Substitutions in a Minibinder for RNA 2',3'-Cyclic Phosphodiesterase

The target was RNA 2',3'-cyclic phosphodiesterase from a Paracoccaceae bacterium.

Target sequence: MRCFLAIALADETRAALERLQADLPLGREVPAENLHLTLAFLDDRSVAELEALHDGLEALRLPAPRIEFAGLGVFGGKRPSSLHAAVAASAELRALHARIRGLAAVAGFALPRERFHPHVTLARFSGGLTTQDEMRLARYLGRFGSASVPGFTASAVTLFRSTLGRGAPVYDPLSDYPFGPAATDGA

Starting binder sequence: QRERLSPDEVDAYWDQIAEYIVTHADDDDEEVEELYEEAYRLKDNKDSVTLEDFEEVQQKARDLFSQ

Folding the sequences together gives this model.
């Protein structure tokens, strides 16, 4: 079963991103229901492997992180492969990412090293871009690259199963792992 | 498995590989460019693309980023 861990988007954030997608004149848009912030790819795993990870995630007691956006960007180096909304790699989000990778290692997952570039993928550019497409993308980024996207406080880490679908992957939530109580300062 | 992927399934697997590469790589790595090119070839050039074809590319990516 192919799985990943992610943070689901708040409704206001999803709506704002969907408006940015509507203005993009190229590429294949990620369906709004599939927009998410990936924390870890787990690959194909048995139920037993996932149960070991589940036990660690149920014990997770980090404060709910704030998710803040930092404009639009492009990945893919020499050949742009995707457009994304960048997420600020705050100390809270880095700590969450590191904790999740530690839990996966204890559960027996051999996840590769990574550079954590938190983001929400908005569109993919399959087949490469012509020079004209690159100019359209540059104009789009000139107009919208600094657009304000509402941030949100994440409610949970969600384990998703990813299966092939008819126009996009189908993401089935298998379990939610709520964050610990926010510090209220009982003051 | 020899089951052919539909065009929509090919897109889904391509997306997954691209996201995996972005997560683990620097933008200007030549070996990363080869992975993208291999994934593009599967998407663009086969009458029949199977899950095994994409799993080979995914495994090359794992091998590259585990070093």
């Amino acid at each position: 079963m192919r799985c990943f861990l992610a943070i689901a988007l708040a409704d206001e954030t999803r709506a704002a991103l969907e408006r940015l997608q509507a203005d993009l004149p190229l590429g294949r848009e990620v369906p709004a229901e599939n927009l998410h912030l990936t924390l870890a790819f787990l690959d194909d795993r048995s139920v037993a492997e996932l149960e070991a990870l589940h036990d660690g995630l149920e014990a997770l007691r980090l404060p709910a992180p704030r998710i803040e956006f930092a404009g639009l960007g492009v990945f893919g180096g020499k050949r742009p492969s995707s457009l994304h909304a960048a997420v600020a790699a705050s100390a809270e989000l880095r700590a969450l990412h590191a904790r999740i990778r530690g839990l996966a290692a204890v559960a027996g997952f051999a996840l590769p090293r990574e550079r954590f570039h938190p983001h929400v993928t908005l569109a993919r550019f399959s087949g490469g871009l012509t020079t004209q497409d690159e100019m359209r993308l540059a104009r789009y980024l000139g107009r919208f690259g600094s657009a304000s996207v509402p941030g949100f406080t994440a409610s949970a880490v969600t384990l998703f199963r990813s299966t092939l679908g008819r126009g996009a992957p189908v993401y089935d939530p298998l379990s939610d792992y709520p964050f610990g109580p926010a510090a209220t300062d009982g003051a | 498995q020899r089951e052919r992927l539909s065009p929509d399934e090919v897109d889904a697997y391509w997306d997954q590989i691209a996201e995996y590469i972005v997560t683990h790589a620097d933008d200007d790595d030549e070996e990363v460019e080869e992975l993208y090119e291999e994934a593009y070839r599967l998407k663009d050039n086969k009458d029949s693309v199977t899950l095994e074809d994409f799993e080979e590319v995914q495994q090359k990516a794992r091998d590259l980023f585990s070093q």

The structures and binding effects described here, however reasonable they look, were computed rather than measured.

The first variant was Tyr20Lys/Thr23Asn. In the binder's first helix, Tyr20 had rested against target Pro112, and Thr23 against target Phe41. The pair was expected to reduce affinity. The complex could not be modelled reliably, but more polar side chains may have suited these nonpolar partners poorly.

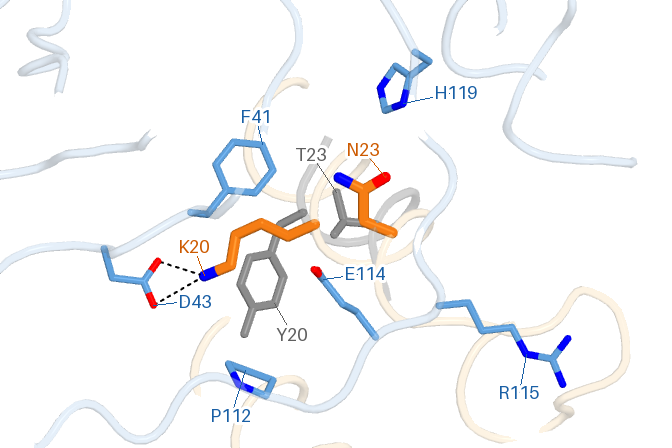
Tyr20Lys/Thr23Asn near target Phe41 and Pro112, with old side chains in gray, new ones in orange and target residues in blue. Dashes in these pictures mark polar contacts in a single prediction; the text goes by what most predictions agree on, which may be fewer bonds.

In Glu19Thr/Gln58Lys/Arg62Ile, binder Glu19 had touched target Phe41, hydrogen-bonded to His119 and Thr121, and formed a salt bridge with Arg124. In the third helix, Gln58 had no steady partner, while Arg62 paired with target Asp43 near Arg2. A large reduction in affinity was expected. No dependable binding geometry emerged, possibly because two salt bridges had been removed at once.

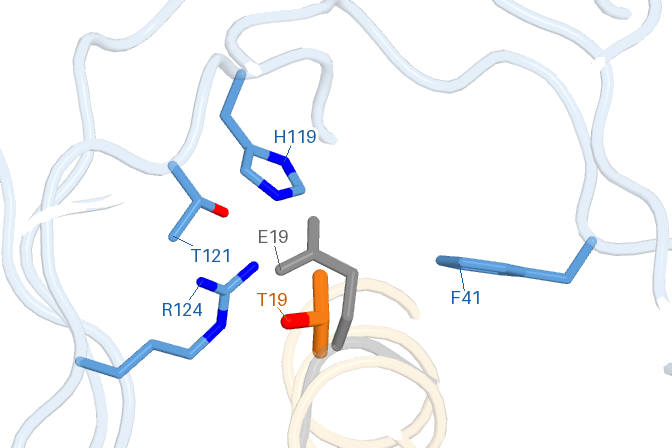
Glu19Thr with target Phe41, His119, Thr121 and Arg124.

Asp8Ile/Glu19Phe/Tyr36Phe replaced the same glutamate, along with Asp8, which lay against target Arg166 and Gly167, and second-helix Tyr36, which met target Gly76. This too was expected to reduce affinity sharply. Its contacts were uncertain, although phenylalanine could supply neither the charge nor the hydrogen bonds of Glu19.

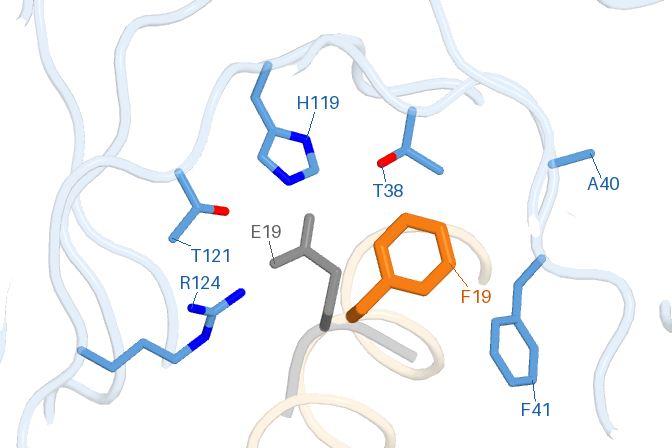
Glu19Phe among target Phe41, His119, Thr121 and Arg124.

Asp11Leu/Ala12Gly altered neighbors in the first helix. Asp11 had formed a salt bridge with target Arg28, and Ala12 had grazed target Leu164. The variant was expected to enhance affinity and became the parent sequence. Leu11 settled against target Ser126, while Gly12 stayed marginal. Binder Trp14 and Tyr36 gained hydrogen bonds to the target backbone as a few other contacts lapsed, so a small shift in overall fit may have contributed.

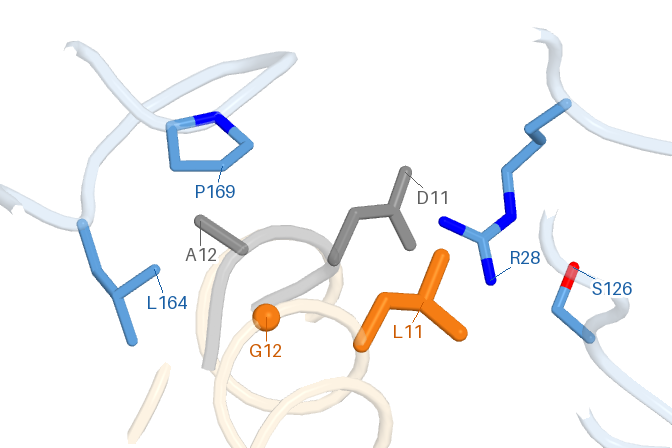
Asp11Leu/Ala12Gly with target Arg28, Ser126 and Leu164.

Next came Asp15Glu/Tyr40Phe/Gln58Leu. Binder Asp15 had paired with target Arg28 and touched Arg124. Tyr40 had lain against target Arg79 and Gly127 and hydrogen-bonded to the Gly128 backbone, and Gln58 had acquired a hydrogen bond to target Arg2. Expected affinity fell steeply, and the binder could not be placed with confidence. Losing two hydrogen-bonding groups or lengthening the acid at position 15 could have been responsible.

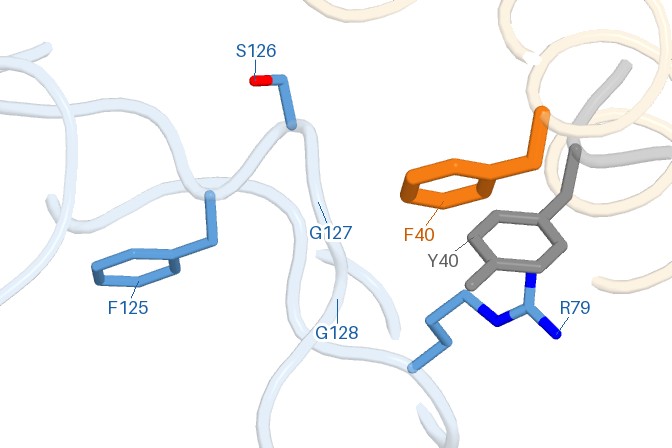
Tyr40Phe beside target Arg79, Gly127 and Gly128.

Trp14Phe/Val22Ala/Thr23Phe lay along the first helix. Trp14 had hydrogen-bonded to the backbone of target Phe125, Val22 had met target Phe75, and Thr23 had only brushed target Phe41 and nearby residues. With an expected enhancement in affinity, this variant replaced the parent sequence. Phe23 packed against target strand residues Thr38, Leu39, Ala40 and Phe41, and against loop residue Glu114. Ala22 still reached Phe75, whereas Phe14 lost the hydrogen bond. Burial of the new ring at position 23 was a likely benefit, though it was not tested alone.

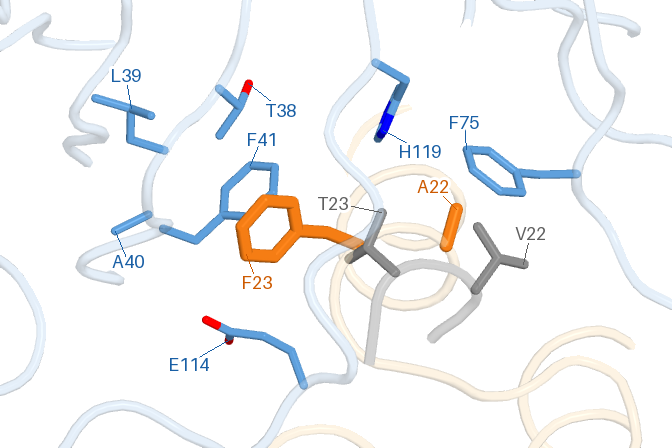
Val22Ala/Thr23Phe with target Thr38 through Phe41, Phe75 and Glu114.

In Gln16Lys/Tyr36Thr/Tyr40Gln, binder Gln16 had hydrogen-bonded to target Arg2 and touched Leu164. Tyr36 had covered target Gly76, and Tyr40 had contacted target Arg79, Gly127 and the Pro80 backbone. These substitutions were expected to reduce affinity greatly. No reliable structure was available, but lysine may have been repelled by Arg2, and the loss of two rings may have weakened packing on the target's loops.

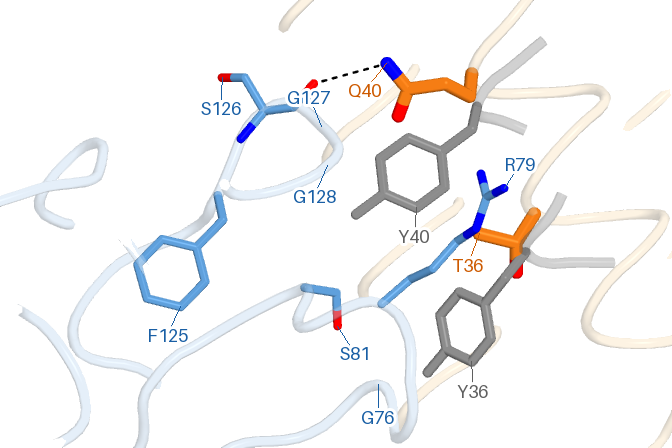
Tyr36Thr/Tyr40Gln near target Gly76, Arg79 and Gly127.

Glu9Gln/Glu19Asp/Tyr40His changed Tyr40 again, together with Glu9, which skimmed target Leu164, and Glu19, which still contacted target Phe41, His119 and Thr121 but had lost its salt bridge. The combination was expected to enhance affinity and was carried forward. Gln9 met target Arg166, His40 stayed against Arg79, and Asp19 exchanged the glutamate's contacts for a renewed salt bridge with Arg124. Binder Phe14 also reached target Ser81. Taken with the threonine and phenylalanine variants, this suggested that negative charge mattered at position 19.

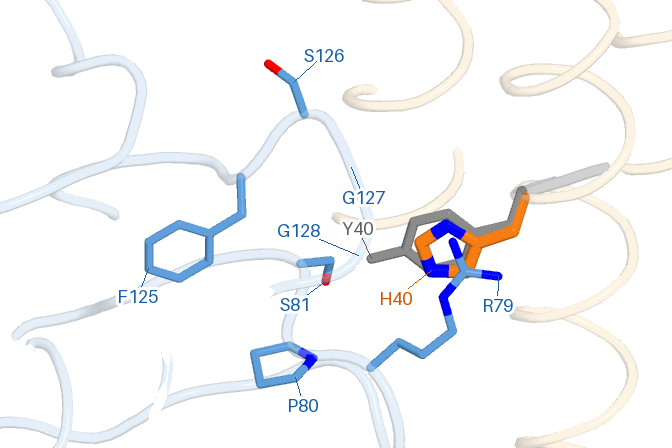
Tyr40His with target Arg79, Pro80, Ser81 and Gly127.

Gln9His/Asp44Tyr replaced the glutamine lying against target Arg166 and a second-helix aspartate paired with target Arg79. Affinity was expected to drop far below that of the parent sequence. His9 only grazed target Leu164 and Gly165, and Tyr44 made little contact with Arg79 or Gly128. Two useful interactions with arginines had apparently been traded for glancing ones.

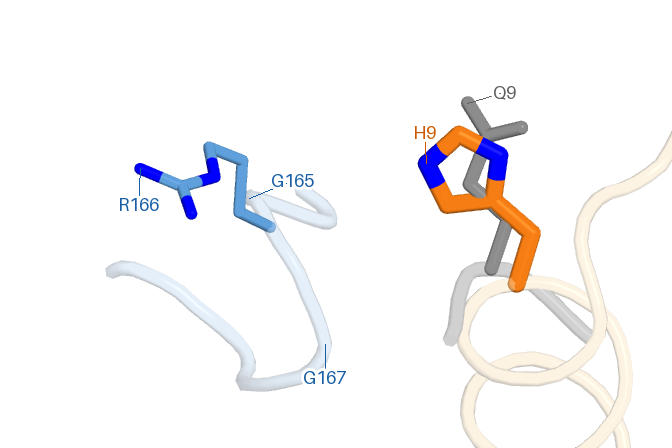
Gln9His beside target Gly165, Arg166 and Gly167.

Gln9Glu/Leu11Asp/Phe23Thr restored three starting residues at positions that had contacted target Arg166, Ser126 and the strand around Ala40, respectively. The reversion was expected to reduce affinity substantially. Asp11 recovered its salt bridge with target Arg28, but Glu9 had no stable partner and Thr23 retained only target Phe41. The regained ion pair seemed unable to compensate for the lost packing.

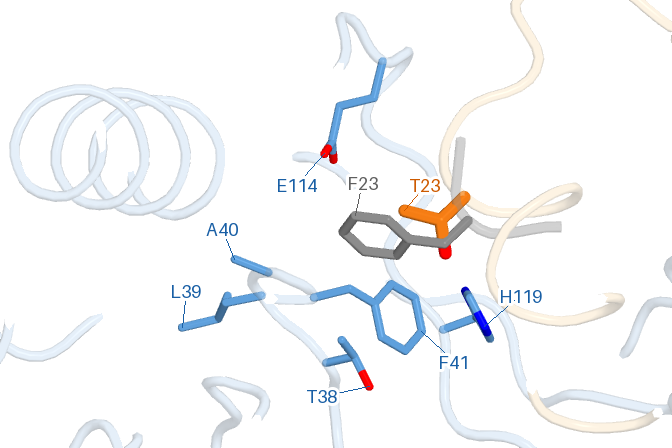
Phe23Thr with target Thr38 through Phe41 and Glu114.

Tyr13Trp/Ala18Val enlarged two first-helix residues, of which Tyr13 had leaned on target Leu164 and Ala18 had just reached target Ser81. The expected effect was a reduction in affinity. Trp13 kept Leu164, and Val18 packed on Ser81, which binder Phe14 no longer did. New hydrogen bonds appeared elsewhere, so the contacts did not readily explain the decline.

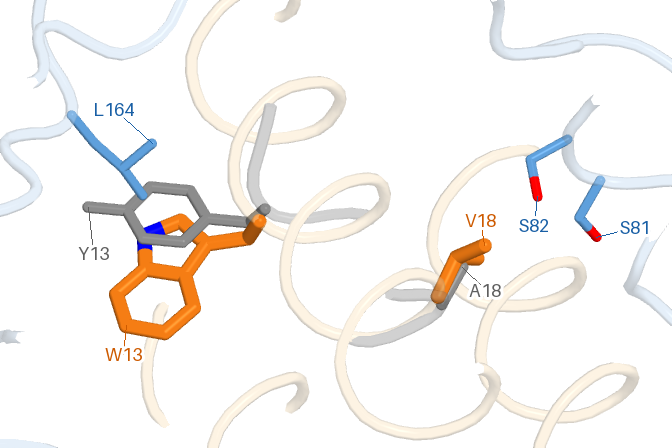
Tyr13Trp/Ala18Val near target Ser81, Ser82 and Leu164.

Phe23Ile/Glu37Asp exchanged the ring lying on target Thr38 through Phe41 and shortened a second-helix glutamate that scarcely met target Arg79. A marked loss of affinity was expected. Ile23 kept target Thr38 and Phe41 and added Phe116, His119 and a backbone hydrogen bond with His117, but gave up Leu39, Ala40 and Glu114. Binder His24 also lost target Phe41 and Glu114, suggesting that the branched side chain seated this end of the helix differently.

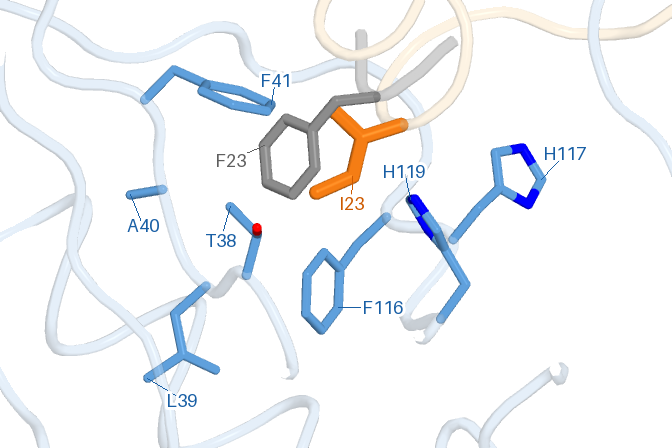
Phe23Ile among target Thr38, Phe41, Phe116, His117 and His119.

Ser6Thr/Phe23Tyr/Phe65Tyr added a hydroxyl to that same ring. Binder Ser6, in a loop, had brushed target Arg166, and third-helix Phe65 had shared a backbone hydrogen bond with target Arg113. The variant was expected to reduce affinity strongly. Yet Tyr23 preserved the packing and added hydrogen bonds to target His97, Glu114 and the Leu39 backbone, Tyr65 kept its bond, and Thr6 lost only a marginal contact. The contacts left the result unexplained, although burying a hydroxyl can cost more than its hydrogen bonds repay.

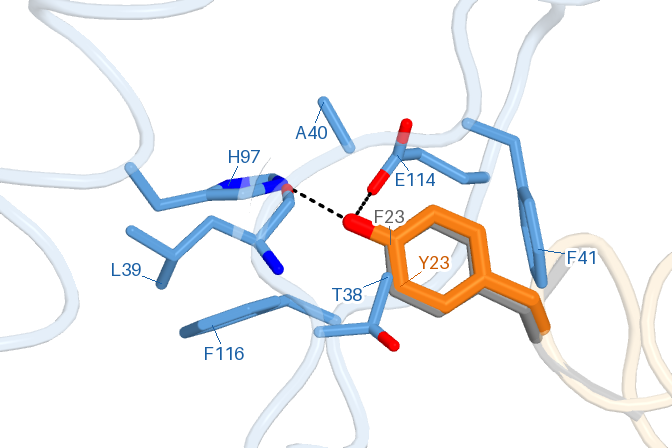
Phe23Tyr with target Leu39, Phe41, His97 and Glu114.

In Gln9Trp/Asp28Thr/His40Thr, binder Gln9 and His40 had touched target Arg166 and Arg79, respectively, while loop residue Asp28 had no regular partner. Reduced affinity was expected. Trp9 shifted to target Leu164 and Gly165, and Thr28 reached Gly77, but Thr40 made no lasting contact. Losing both arginine contacts may have outweighed the additions.

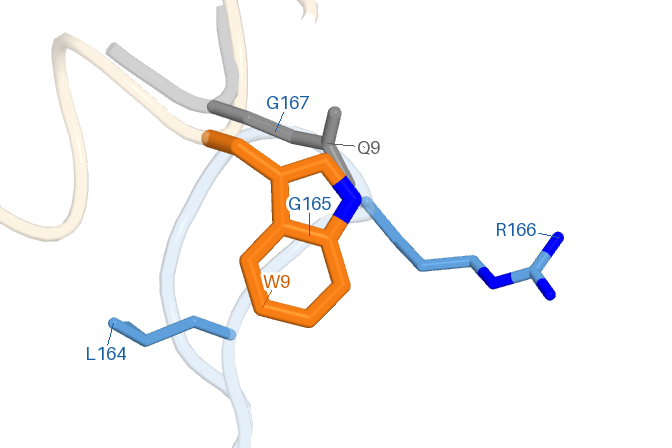
Gln9Trp along target Leu164 through Gly167.

Asp15Gln/Asp26Ala/Glu33Ser removed three binder acids. Asp15 had paired with target Arg28, Asp26 had lightly touched target Arg115 and His117, and Glu33 had hydrogen-bonded to the backbone of target Lys78. Together they were expected to reduce affinity by a wide margin. Gln15 touched target Arg124, Ala26 met Arg115 and His117, and Ser33 lay against Lys78, but the salt bridge and hydrogen bond were gone. Neutral side chains probably complemented this basic surface less well.

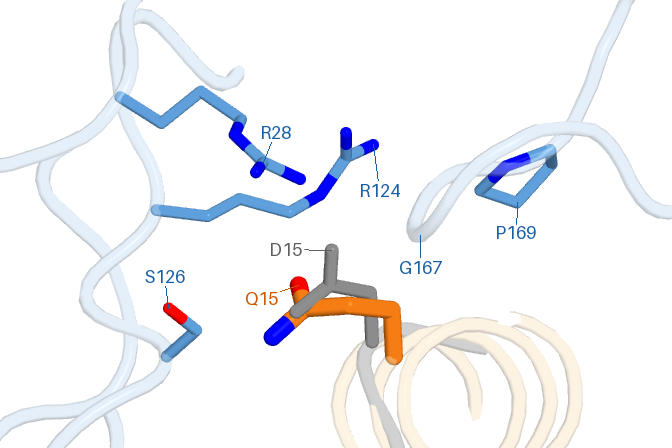
Asp15Gln near target Arg28 and Arg124.

The best design overall carried Glu9Gln/Asp11Leu/Ala12Gly/Trp14Phe/Glu19Asp/Val22Ala/Thr23Phe/Tyr40His. Its interface was modelled with confidence, and these substitutions were expected to enhance affinity greatly over the starting binder.

Final binder sequence: QRERLSPDQVLGYFDQIADYIAFHADDDDEEVEELYEEAHRLKDNKDSVTLEDFEEVQQKARDLFSQ

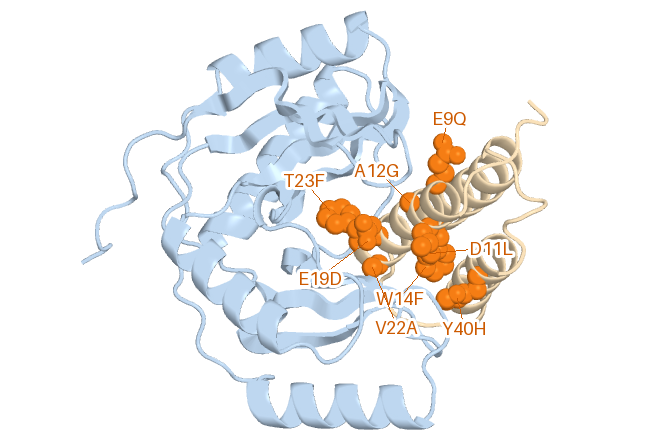
The final complex, with the target in pale blue, the binder in pale orange and side chains that differ from the start as orange spheres.

Because substitutions always came in groups, preferences at single positions remained inferences. The predictions favored a first helix with phenylalanine at position 23, against target Thr38 through Phe41, and aspartates at 15 and 19 to pair with target Arg28 and Arg124. Around these, they favored Gln9 on target Arg166, Leu11 on Ser126, Tyr13 and Gln16 on Leu164, Phe14 on Ser81, Tyr20 on Phe41 and a small Ala22 on Phe75. In the second helix, they favored Tyr36 over target Gly76, and a polar ring at 40 and an acid at 44 beside target Arg79. In the third, binder Arg62 kept its salt bridge with target Asp43. They disfavored variants that removed the acids at 15, 19 or 44, lengthened Asp15, put a ring at position 9, or replaced Phe23 with threonine, isoleucine or tyrosine, even when new contacts formed.